# Designing an antibody against an RCK C-terminal domain

A site that mixes charged, polar and greasy side chains poses a chemical problem: a binder must cover the nonpolar surface while giving partners to any polar groups it takes out of water. Here that site belongs to an RCK C-terminal domain-containing protein from Candidatus Bathyarchaeota archaeon, and the binder is an antibody Fv.

Target: MVLRDIEPHPVLNLAIKAAEETVAQACVTEGSPLVGKTLKEARVQDNTGMWVQVIKRGGKTLRPKGDSRIQNGDVLIASGYSKGVESFKKLASPEQTCQIEE

Starting design: VH: QVQLQQSGAEVKKPGESLKISCEASGYRFTSFYIGWVRQMPGKGLEWMGIIDPKKLETRYSPPFQGQVTITADRSITTAYLEWSSLKASDTAMYYCARGFPYGFFNKGNPWGQGTLVTVSS VL: DIQMTQSPDSLAVSLGERATINCESSQTLTEDDDEDNYLAWYQQKPGQPPKLLISWADFKASGVPDRFSGSGSGTSFTLTISSLQAEDVAVYYCQQFLKYTYTFGQGTRLEIK

Folding the sequences together gives this model.
């Protein structure tokens, strides 16, 4: 079932299990290797096990397409395995934690 | 693997109460929504409502507001659909389905196998 | 509330031929100047729950054969099966996900001629 207008849940760190499917979000900061890459080039799923489902940019919700370019300030919302959450967040914001309303 | 297991078929009389269940496994229950869909015999799909299992908040499609109650129990990762007083017109197949917050999945979400509810005198 | 109307109600198509199913919404399924359409297509075979085929009007879900495609925008959308196979016999539903009511179309039954 496909739903809209429902905010993503916060990622819970204490209940995370290695193979458990979850949803996480990460903000893309200026120092991120993702900036300027397409989703195809970034290979987020291959590198983290998380699959980007939504990009939030400037208050809008964008469908991620393979040729969509990732920008500084994007919030990436992904599903995948819980053990991939930290590498996903680090890929998006490698130098410092960014604050996202969860 | 991700599964939604629904409770078994029910045969009831008008005026009786009923609570059917949808037990989720293989994923973090509070990270996804659970929706309920009705399919009357020979008819199409009707969205009934959803529950956010983290916040325990619900939204109902207008025809179902006040007609059913959707709840969840996080300790046993189970969502419920409940009638306080069944009508013959409640005879239908009922599906639960997992919903992704914030829009679209390209890998699809699981549906339960369905619970057939028959209400007759 | 957004009403979703499918046409035709039923359709018979020969194996290997193109099948086309239409869906009309009572209002635009985009938000402001957004190009993305909040429309999904489902396939339901007898005795089974529905299966997602297409989301965002034109994006195939994982595992969906290449012969399935979606198109359209605004209020008018189309599901196309380019070369009908026997396993494609099913009822097909469109669904809007722009508003919280998540309205389905009435369904289109597809059969082999």
């Amino acid at each position: 079932m496909v739903l809209r207008d429902i905010e993503p849940h916060p990622v819970l760190n204490l209940a995370i299990k290695a193979a458990e499917e979850t949803v996480a979000q990460a903000c893309v900061t200026e120092g991120s290797p993702l900036v300027g890459k397409t989703l195809k080039e970034a290979r987020v799923q291959d590198n983290t096990g998380m699959w980007v489902q939504v990009i939030k940019r400037g208050g809008k919700t964008l469908r991620p397409k393979g040729d969509s370019r990732i920008q500084n300030g994007d919030v990436l919302i992904a599903s995948g395995y819980s053990k991939g959450v930290e590498s996903f967040k680090k890929l998006a914001s490698p130098e410092q934690t960014c604050q996202i309303e969860e | 693997q991700v599964q939604l297991q629904q409770s078994g078929a029910e045969v009831k009389k008008p005026g009786e109460s009923l609570k059917i269940s949808c037990e989720a496994s293989g994923y973090r229950f509070t990270s996804f929504y659970i929706g309920w869909v009705r399919q009357m015999p020979g008819k199409g799909l009707e969205w009934m409502g959803i529950i956010d299992p983290k916040k325990l908040e619900t939204r109902y499609s207008p025809p179902f507001q006040g007609q059913v109650t959707i709840t969840a129990d996080r300790s046993i990762t189970t969502a419920y659909l409940e009638w306080s007083s069944l009508k013959a017109s409640d005879t239908a197949m009922y599906y639960c389905a997992r919903g992704f917050p914030y829009g679209f999945f390209n890998k699809g979400n699981p549906w339960g196998q369905g619970t057939l509810v028959t209400v007759s005198s | 509330d957004i009403q979703m109307t499918q046409s035709p109600d039923s359709l018979a198509v020969s194996l290997g031929e193109r099948a086309t199913i239409n869906c009309e919404s009572s209002q635009t399924l985009t938000e402001d100047d957004d190009e993305d359409n909040y429309l999904a297509w489902y396939q339901q075979k007898p005795g089974q729950p529905p299966k997602l085929l297409i989301s965002w009007a034109d994006f195939k879900a994982s595992g969906v054969p290449d012969r399935f495609s979606g198109s359209g925008s605004g209020t008018s959308f189309t599901l196309t099966i380019s070369s009908l196979q026997a396993e494609d016999v099913a009822v097909y539903y469109c669904q809007q996900f722009l508003k919280y009511t998540y309205t389905f179309g009435q369904g289109t039954r597809l059969e082999i001629k």

All structures and binding outcomes are computed, not measured. Numbering is sequential along each chain. Each candidate is made from the incumbent, the best design so far, and compared with it.

## 1. Heavy-chain Y102N + light-chain A40Q + F97V

The starting design has no reliable pose, so its contacts are unknown. Do these swaps raise predicted binding?

Result: They don't; they lower it. The candidate also lacks a reliable pose, leaving the cause open.

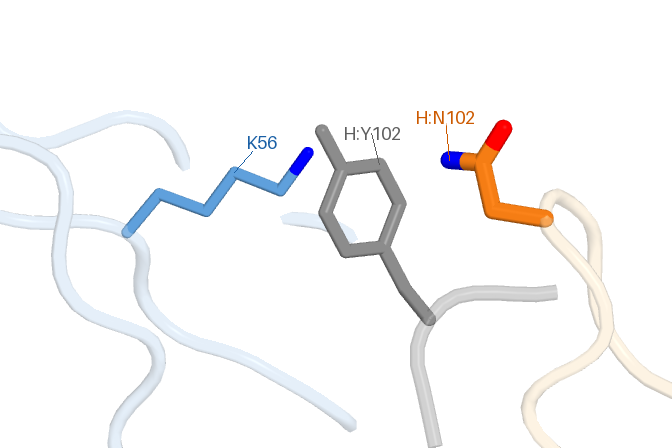
Heavy-chain Y102N near target K56, with the old binder laid onto the new pose (old side chain gray, new orange, target blue). In every panel, a dashed line is a polar contact in that particular model; the text goes by what most predictions agree on, which may be fewer bonds.

## 2. Heavy-chain Y102A

This CDR-H3 tyrosine has no assignable partners. Is alanine likely to reinforce the interaction?

Result: No, it is predicted to undermine it. The tyrosine side chain seems useful, though the pose is too uncertain to show why.

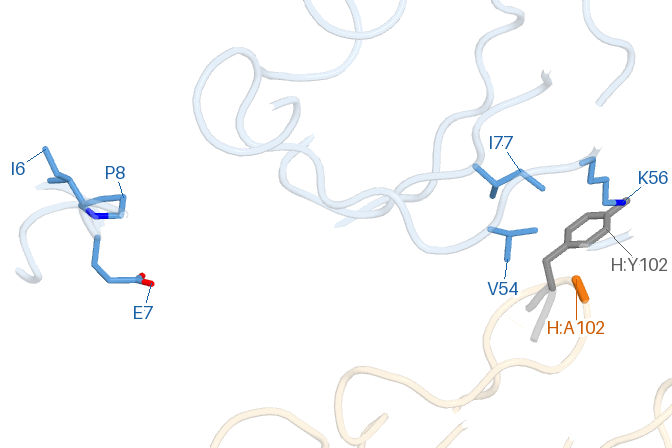
Heavy-chain Y102A with target V54, K56 and I77.

## 3. Heavy-chain Y27K + light-chain F97R

How would replacing these aromatics, whose contacts are unknown, with positive charges change the interaction?

Result: It would weaken it, the models predict. No trustworthy pose emerges to implicate either swap.

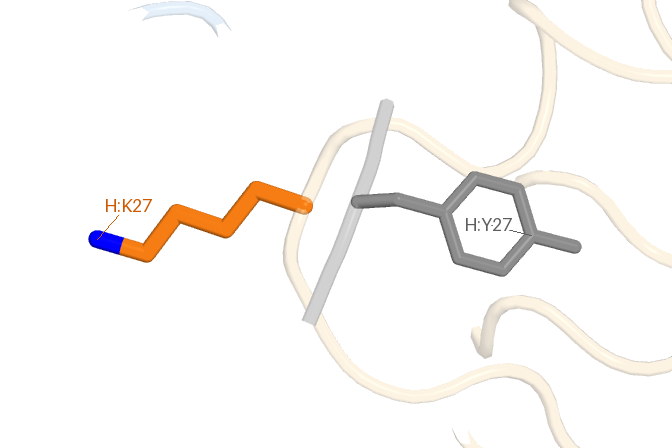
Heavy-chain Y27K, with the old binder laid onto the new pose.

## 4. Heavy-chain I50F + F100P + Y102P

Suppose these swaps enter CDR-H2 and CDR-H3, where contacts are unresolved. What happens to binding?

Result: It is expected to weaken. Two prolines may distort CDR-H3, but no dependable pose supports that inference.

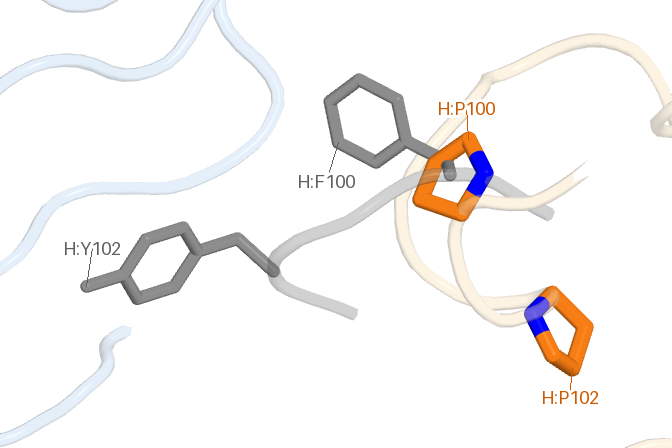
Heavy-chain F100P + Y102P, with the old binder laid onto the new pose.

## 5. Heavy-chain G99K

This CDR-H3 glycine has no known contacts. Should the swap go into affinity maturation?

Result: Yes; it boosts predicted binding, and the candidate becomes the incumbent. A credible pose appears, yet the lysine makes no lasting target contact. It may act indirectly, perhaps by restricting a flexible loop.

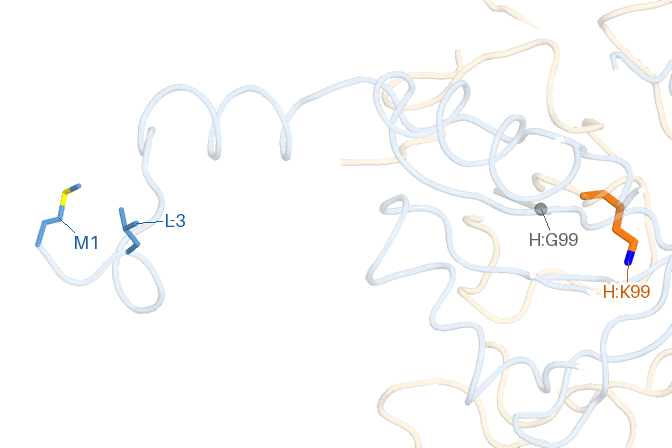
Heavy-chain G99K with target M1 and L3.

## 6. Heavy-chain Y102M

The tyrosine now hydrogen-bonds to target Q25 and rests against target Q25, V54 and I77. Is the methionine candidate a stronger or weaker predicted binder?

Result: A weaker one, and its modelled pose is uncertain. Methionine is greasy but lacks the ring and hydroxyl that probably suit this partly polar patch.

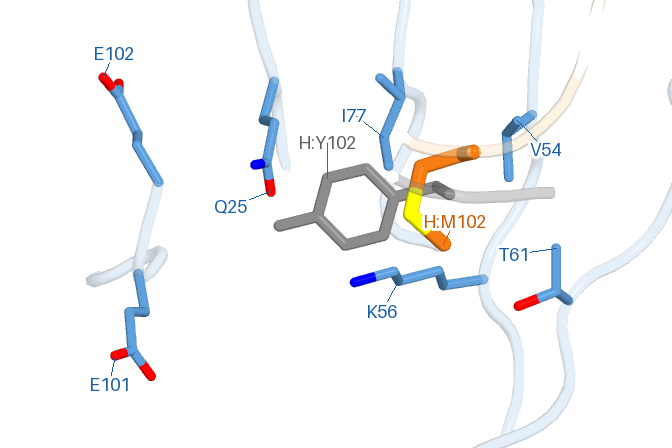
Heavy-chain Y102M with target Q25, V54 and I77.

## 7. Heavy-chain F29E + F105W

Heavy-chain F29 has no stable target contact, while F105 lies against target Q53 and S79. Say whether the pair raises predicted binding.

Result: It doesn't; it lowers it sharply, and the pose becomes unreliable. Glutamate may disrupt CDR-H1's internal packing, or tryptophan may be too bulky.

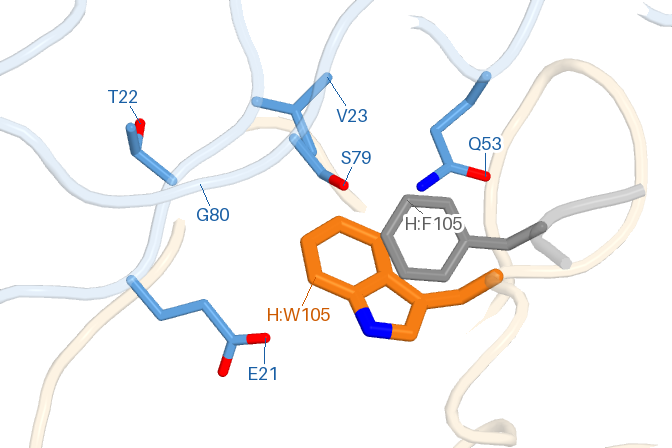
Heavy-chain F105W with target Q53 and S79.

## 8. Heavy-chain F105L + light-chain D36N

The phenylalanine touches target Q53 and S79. The aspartate leans on target R63 and hydrogen-bonds to its backbone. Are these swaps likely to reinforce the interaction?

Result: Yes, the prediction improves, and both carry forward. Leucine keeps the contact with target Q53, while asparagine bonds to the backbone of target T61 and still touches R63. Heavy-chain F32 gains target E21, but heavy-chain Y102 loses some packing and N106 loses its backbone bond to target Q53. The interface may settle better overall, though neither swap can take sole credit.

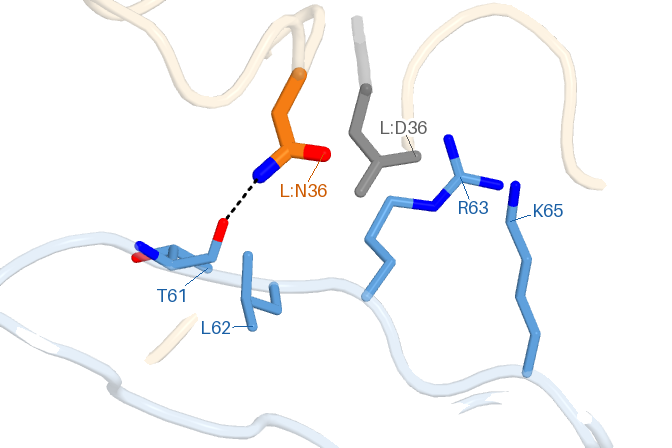
Light-chain D36N with target T61, L62 and R63.

## 9. Heavy-chain S31A + light-chain F59R + F97D

The serine hydrogen-bonds to target T22 and touches V23. Light-chain F59 grazes target R63, and light-chain F97 has no persistent target contact. How would these swaps change the interaction?

Result: They are predicted to strengthen it, making a new incumbent. Alanine keeps only target V23, arginine still just grazes target R63, and aspartate finds no steady partner. Heavy-chain N106 regains its bond to target Q53, while light-chain N36 slips off target R63. These contacts do not clearly explain the gain.

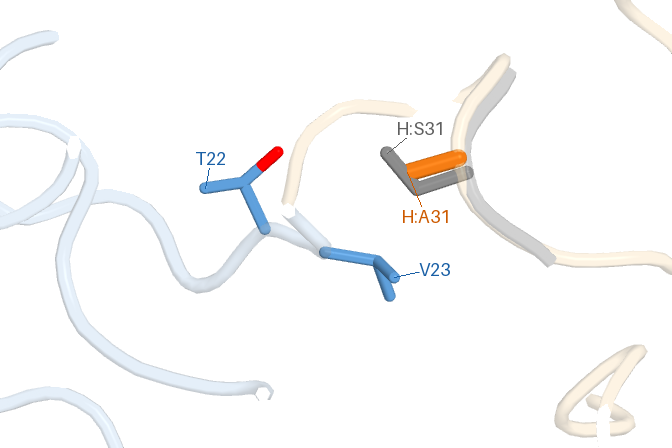
Heavy-chain S31A with target T22 and V23.

## 10. Heavy-chain R28K + A31S + F100L

The arginine pairs backbones with target E21 and touches T22. The alanine meets target V23, and the phenylalanine covers target V23 and Q53. Suppose all three change: what happens to binding?

Result: It is expected to weaken greatly. None of the new residues holds the target. Heavy-chain G26 loses target E21, and heavy-chain Y102 loses target V23 and Q25, suggesting that both loops loosen.

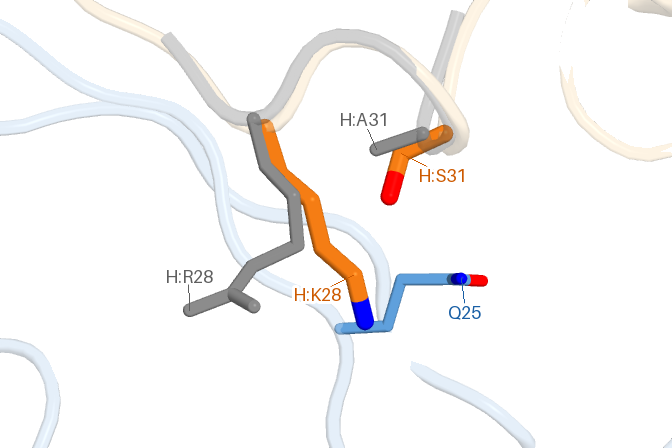
Heavy-chain R28K + A31S near target Q25, with the old binder laid onto the new pose.

## 11. Heavy-chain F100L + light-chain D33G + N36D

The phenylalanine covers target V23 and Q53, the aspartate brushes target K60, and the asparagine bonds to target T61's backbone. Should these swaps go into affinity maturation?

Result: No; they badly undermine predicted binding. Leucine keeps only target Q53, glycine stays marginal, and the new aspartate bonds to target R63's backbone. Heavy-chain G26 and Y102 suffer the same losses as in candidate 10, although heavy-chain K54 gains a salt bridge to target E102. The shared F100L is a plausible cause, but is not isolated.

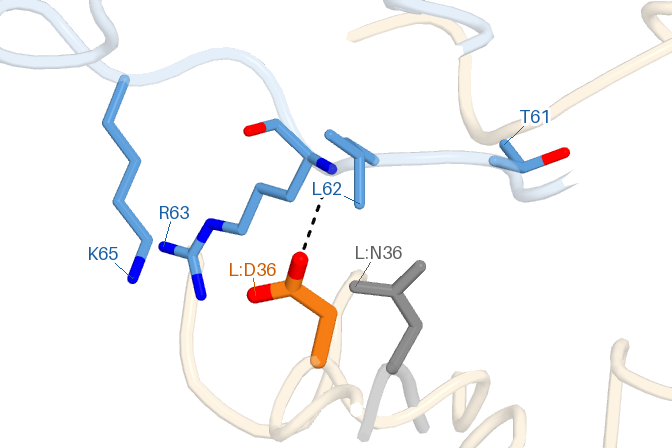
Light-chain N36D with target T61, L62 and R63.

## 12. Heavy-chain F32L

This CDR-H1 ring spans target E21, T22 and V23. Which better describes the candidate: a stronger or weaker predicted binder?

Result: A far weaker one in the models. Leucine reaches only target V23. Heavy-chain R98 loses its salt bridge to target E21, and heavy-chain A31 and F100 leave target V23, the latter shifting to V54 and I77. The broad ring probably seats both loops against this strand.

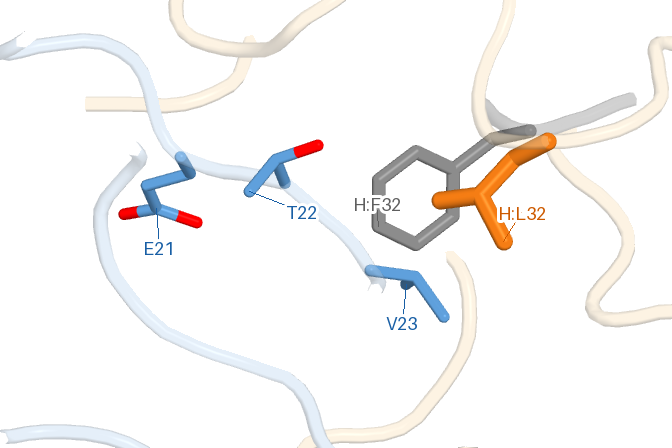
Heavy-chain F32L with target E21, T22 and V23.

## 13. Heavy-chain N109D + light-chain D34V

The asparagine has no regular target contact, and the aspartate skims target K60 and T61. Say whether the pair raises predicted binding.

Result: It doesn't; the prediction is flat, and the incumbent stays. The new aspartate remains unengaged and valine skims target T61 and L62, so both positions seem peripheral.

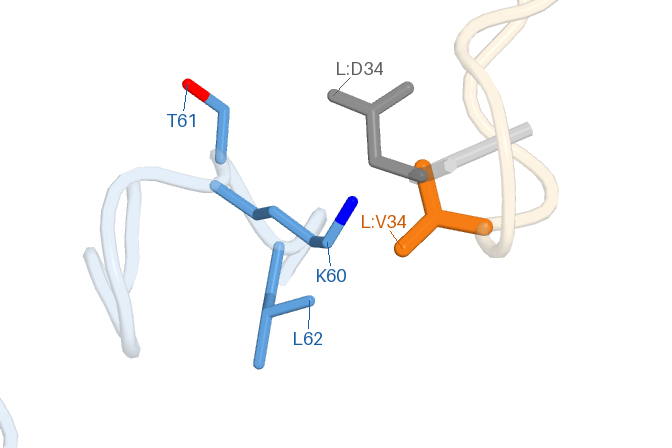
Light-chain D34V with target K60, T61 and L62.

## 14. Heavy-chain K107H + light-chain R59E

The lysine holds nothing on the target, and the arginine only brushes target R63. Are these swaps likely to reinforce the interaction?

Result: No, it is predicted to stay much as it is, and neither is kept. Histidine hydrogen-bonds to target E21, and glutamate forms a salt bridge with target R63. The cost of shedding water may cancel these gains.

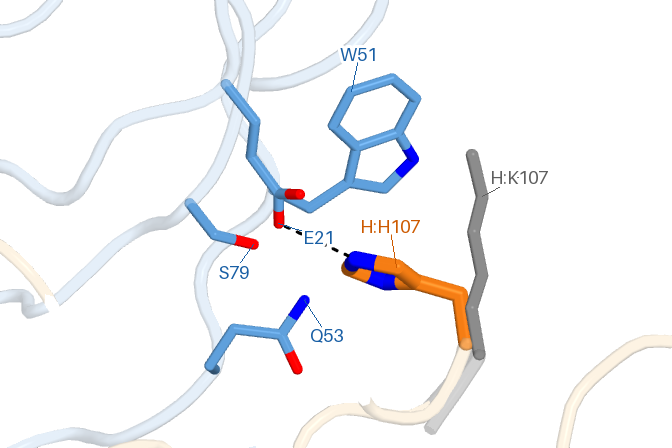
Heavy-chain K107H with target E21, W51 and Q53.

## 15. Heavy-chain G26Q + Y102R + N106D

The glycine pairs backbones with target E21. The tyrosine touches target V23 and I77 and hydrogen-bonds to target Q25 and E102. The asparagine rests on target W51, its backbone bonding to target Q53. How would these swaps change the interaction?

Result: They are predicted to weaken it severely. Glutamine preserves the backbone pairing, but aspartate merely grazes target Q53. Arginine keeps target I77, loses the hydrogen bonds and sits near target K56, which probably repels it.

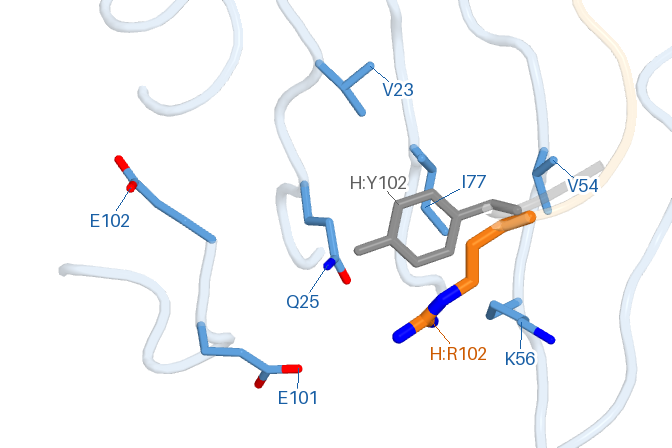
Heavy-chain Y102R with target Q25, K56 and I77.

## 16. Heavy-chain T30A

Suppose this CDR-H1 threonine, which has no lasting target contact, becomes alanine. What happens to binding?

Result: Little change is predicted, and the incumbent stays. Alanine is equally unengaged, so the position probably contributes little.

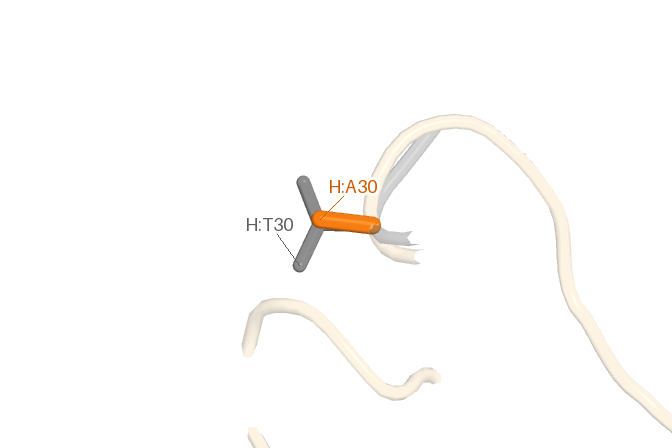
Heavy-chain T30A, with no target residue near enough to draw.

## 17. Heavy-chain G26R + Y27K + K107Y

The glycine and tyrosine both engage target E21, through backbone pairing and packing respectively, while the lysine has no steady partner. Should these swaps go into affinity maturation?

Result: No; predicted binding falls steeply, and no reliable pose remains. Adjacent positive charges may unsettle CDR-H1, though the swaps' effects cannot be separated.

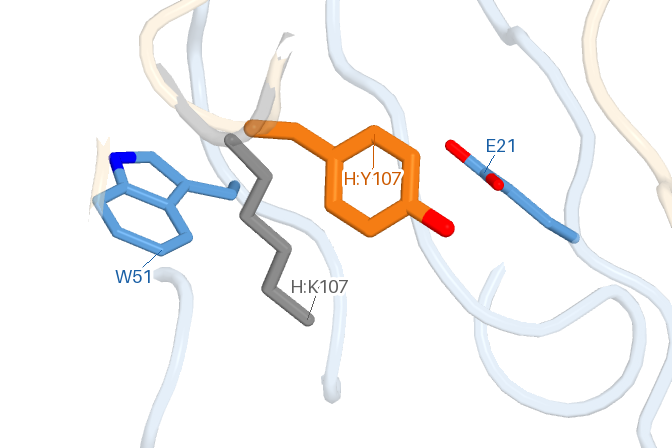
Heavy-chain K107Y near target E21 and W51, with the candidate laid onto the incumbent's pose.

## What this target wants

Candidate 9 is the best design, carrying heavy-chain S31A + G99K + F105L and light-chain D36N + F59R + F97D. It is predicted to bind far better than the start, with moderate confidence in its interface.

Final design: VH: QVQLQQSGAEVKKPGESLKISCEASGYRFTAFYIGWVRQMPGKGLEWMGIIDPKKLETRYSPPFQGQVTITADRSITTAYLEWSSLKASDTAMYYCARKFPYGFLNKGNPWGQGTLVTVSS VL: DIQMTQSPDSLAVSLGERATINCESSQTLTEDDDENNYLAWYQQKPGQPPKLLISWADRKASGVPDRFSGSGSGTSFTLTISSLQAEDVAVYYCQQDLKYTYTFGQGTRLEIK

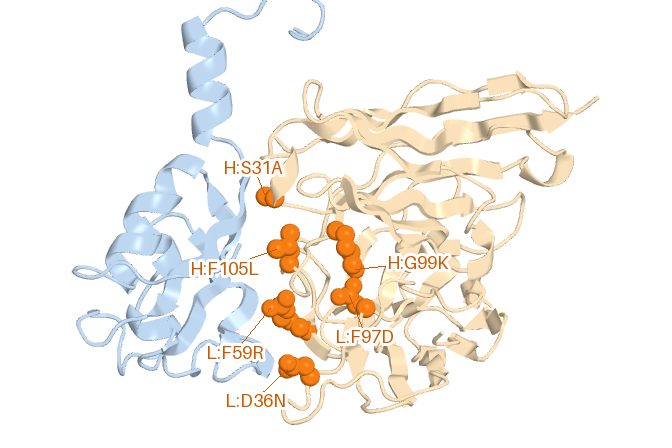
The final complex, with the target pale blue, the binder pale orange and side chains changed from the start as orange spheres.

The predictions favor aromatic cover around the target's E21–Q25 strand. Heavy-chain F32 and Y102 have the clearest support, with the tyrosine supplying both packing and hydrogen bonds. Evidence for heavy-chain F100 comes only from combined swaps. Target E21 is held by the backbones of heavy-chain G26 and R28, the ring of Y27 and the charge of R98.

Nearby, heavy-chain A31 fits against target V23, heavy-chain L105 and N106 meet target Q53, and that asparagine also covers target W51. Lysine is favored over glycine at heavy-chain 99, apparently indirectly. Light-chain N36 bonds to target T61's backbone, while light-chain W56 and D58 offer target R63 a ring and a negative charge.

The predictions argue against replacing the central aromatics, and more tentatively against placing positive charge near target K56. They favor preserving that core over adding polar pairs around it, which can form without improving predicted binding.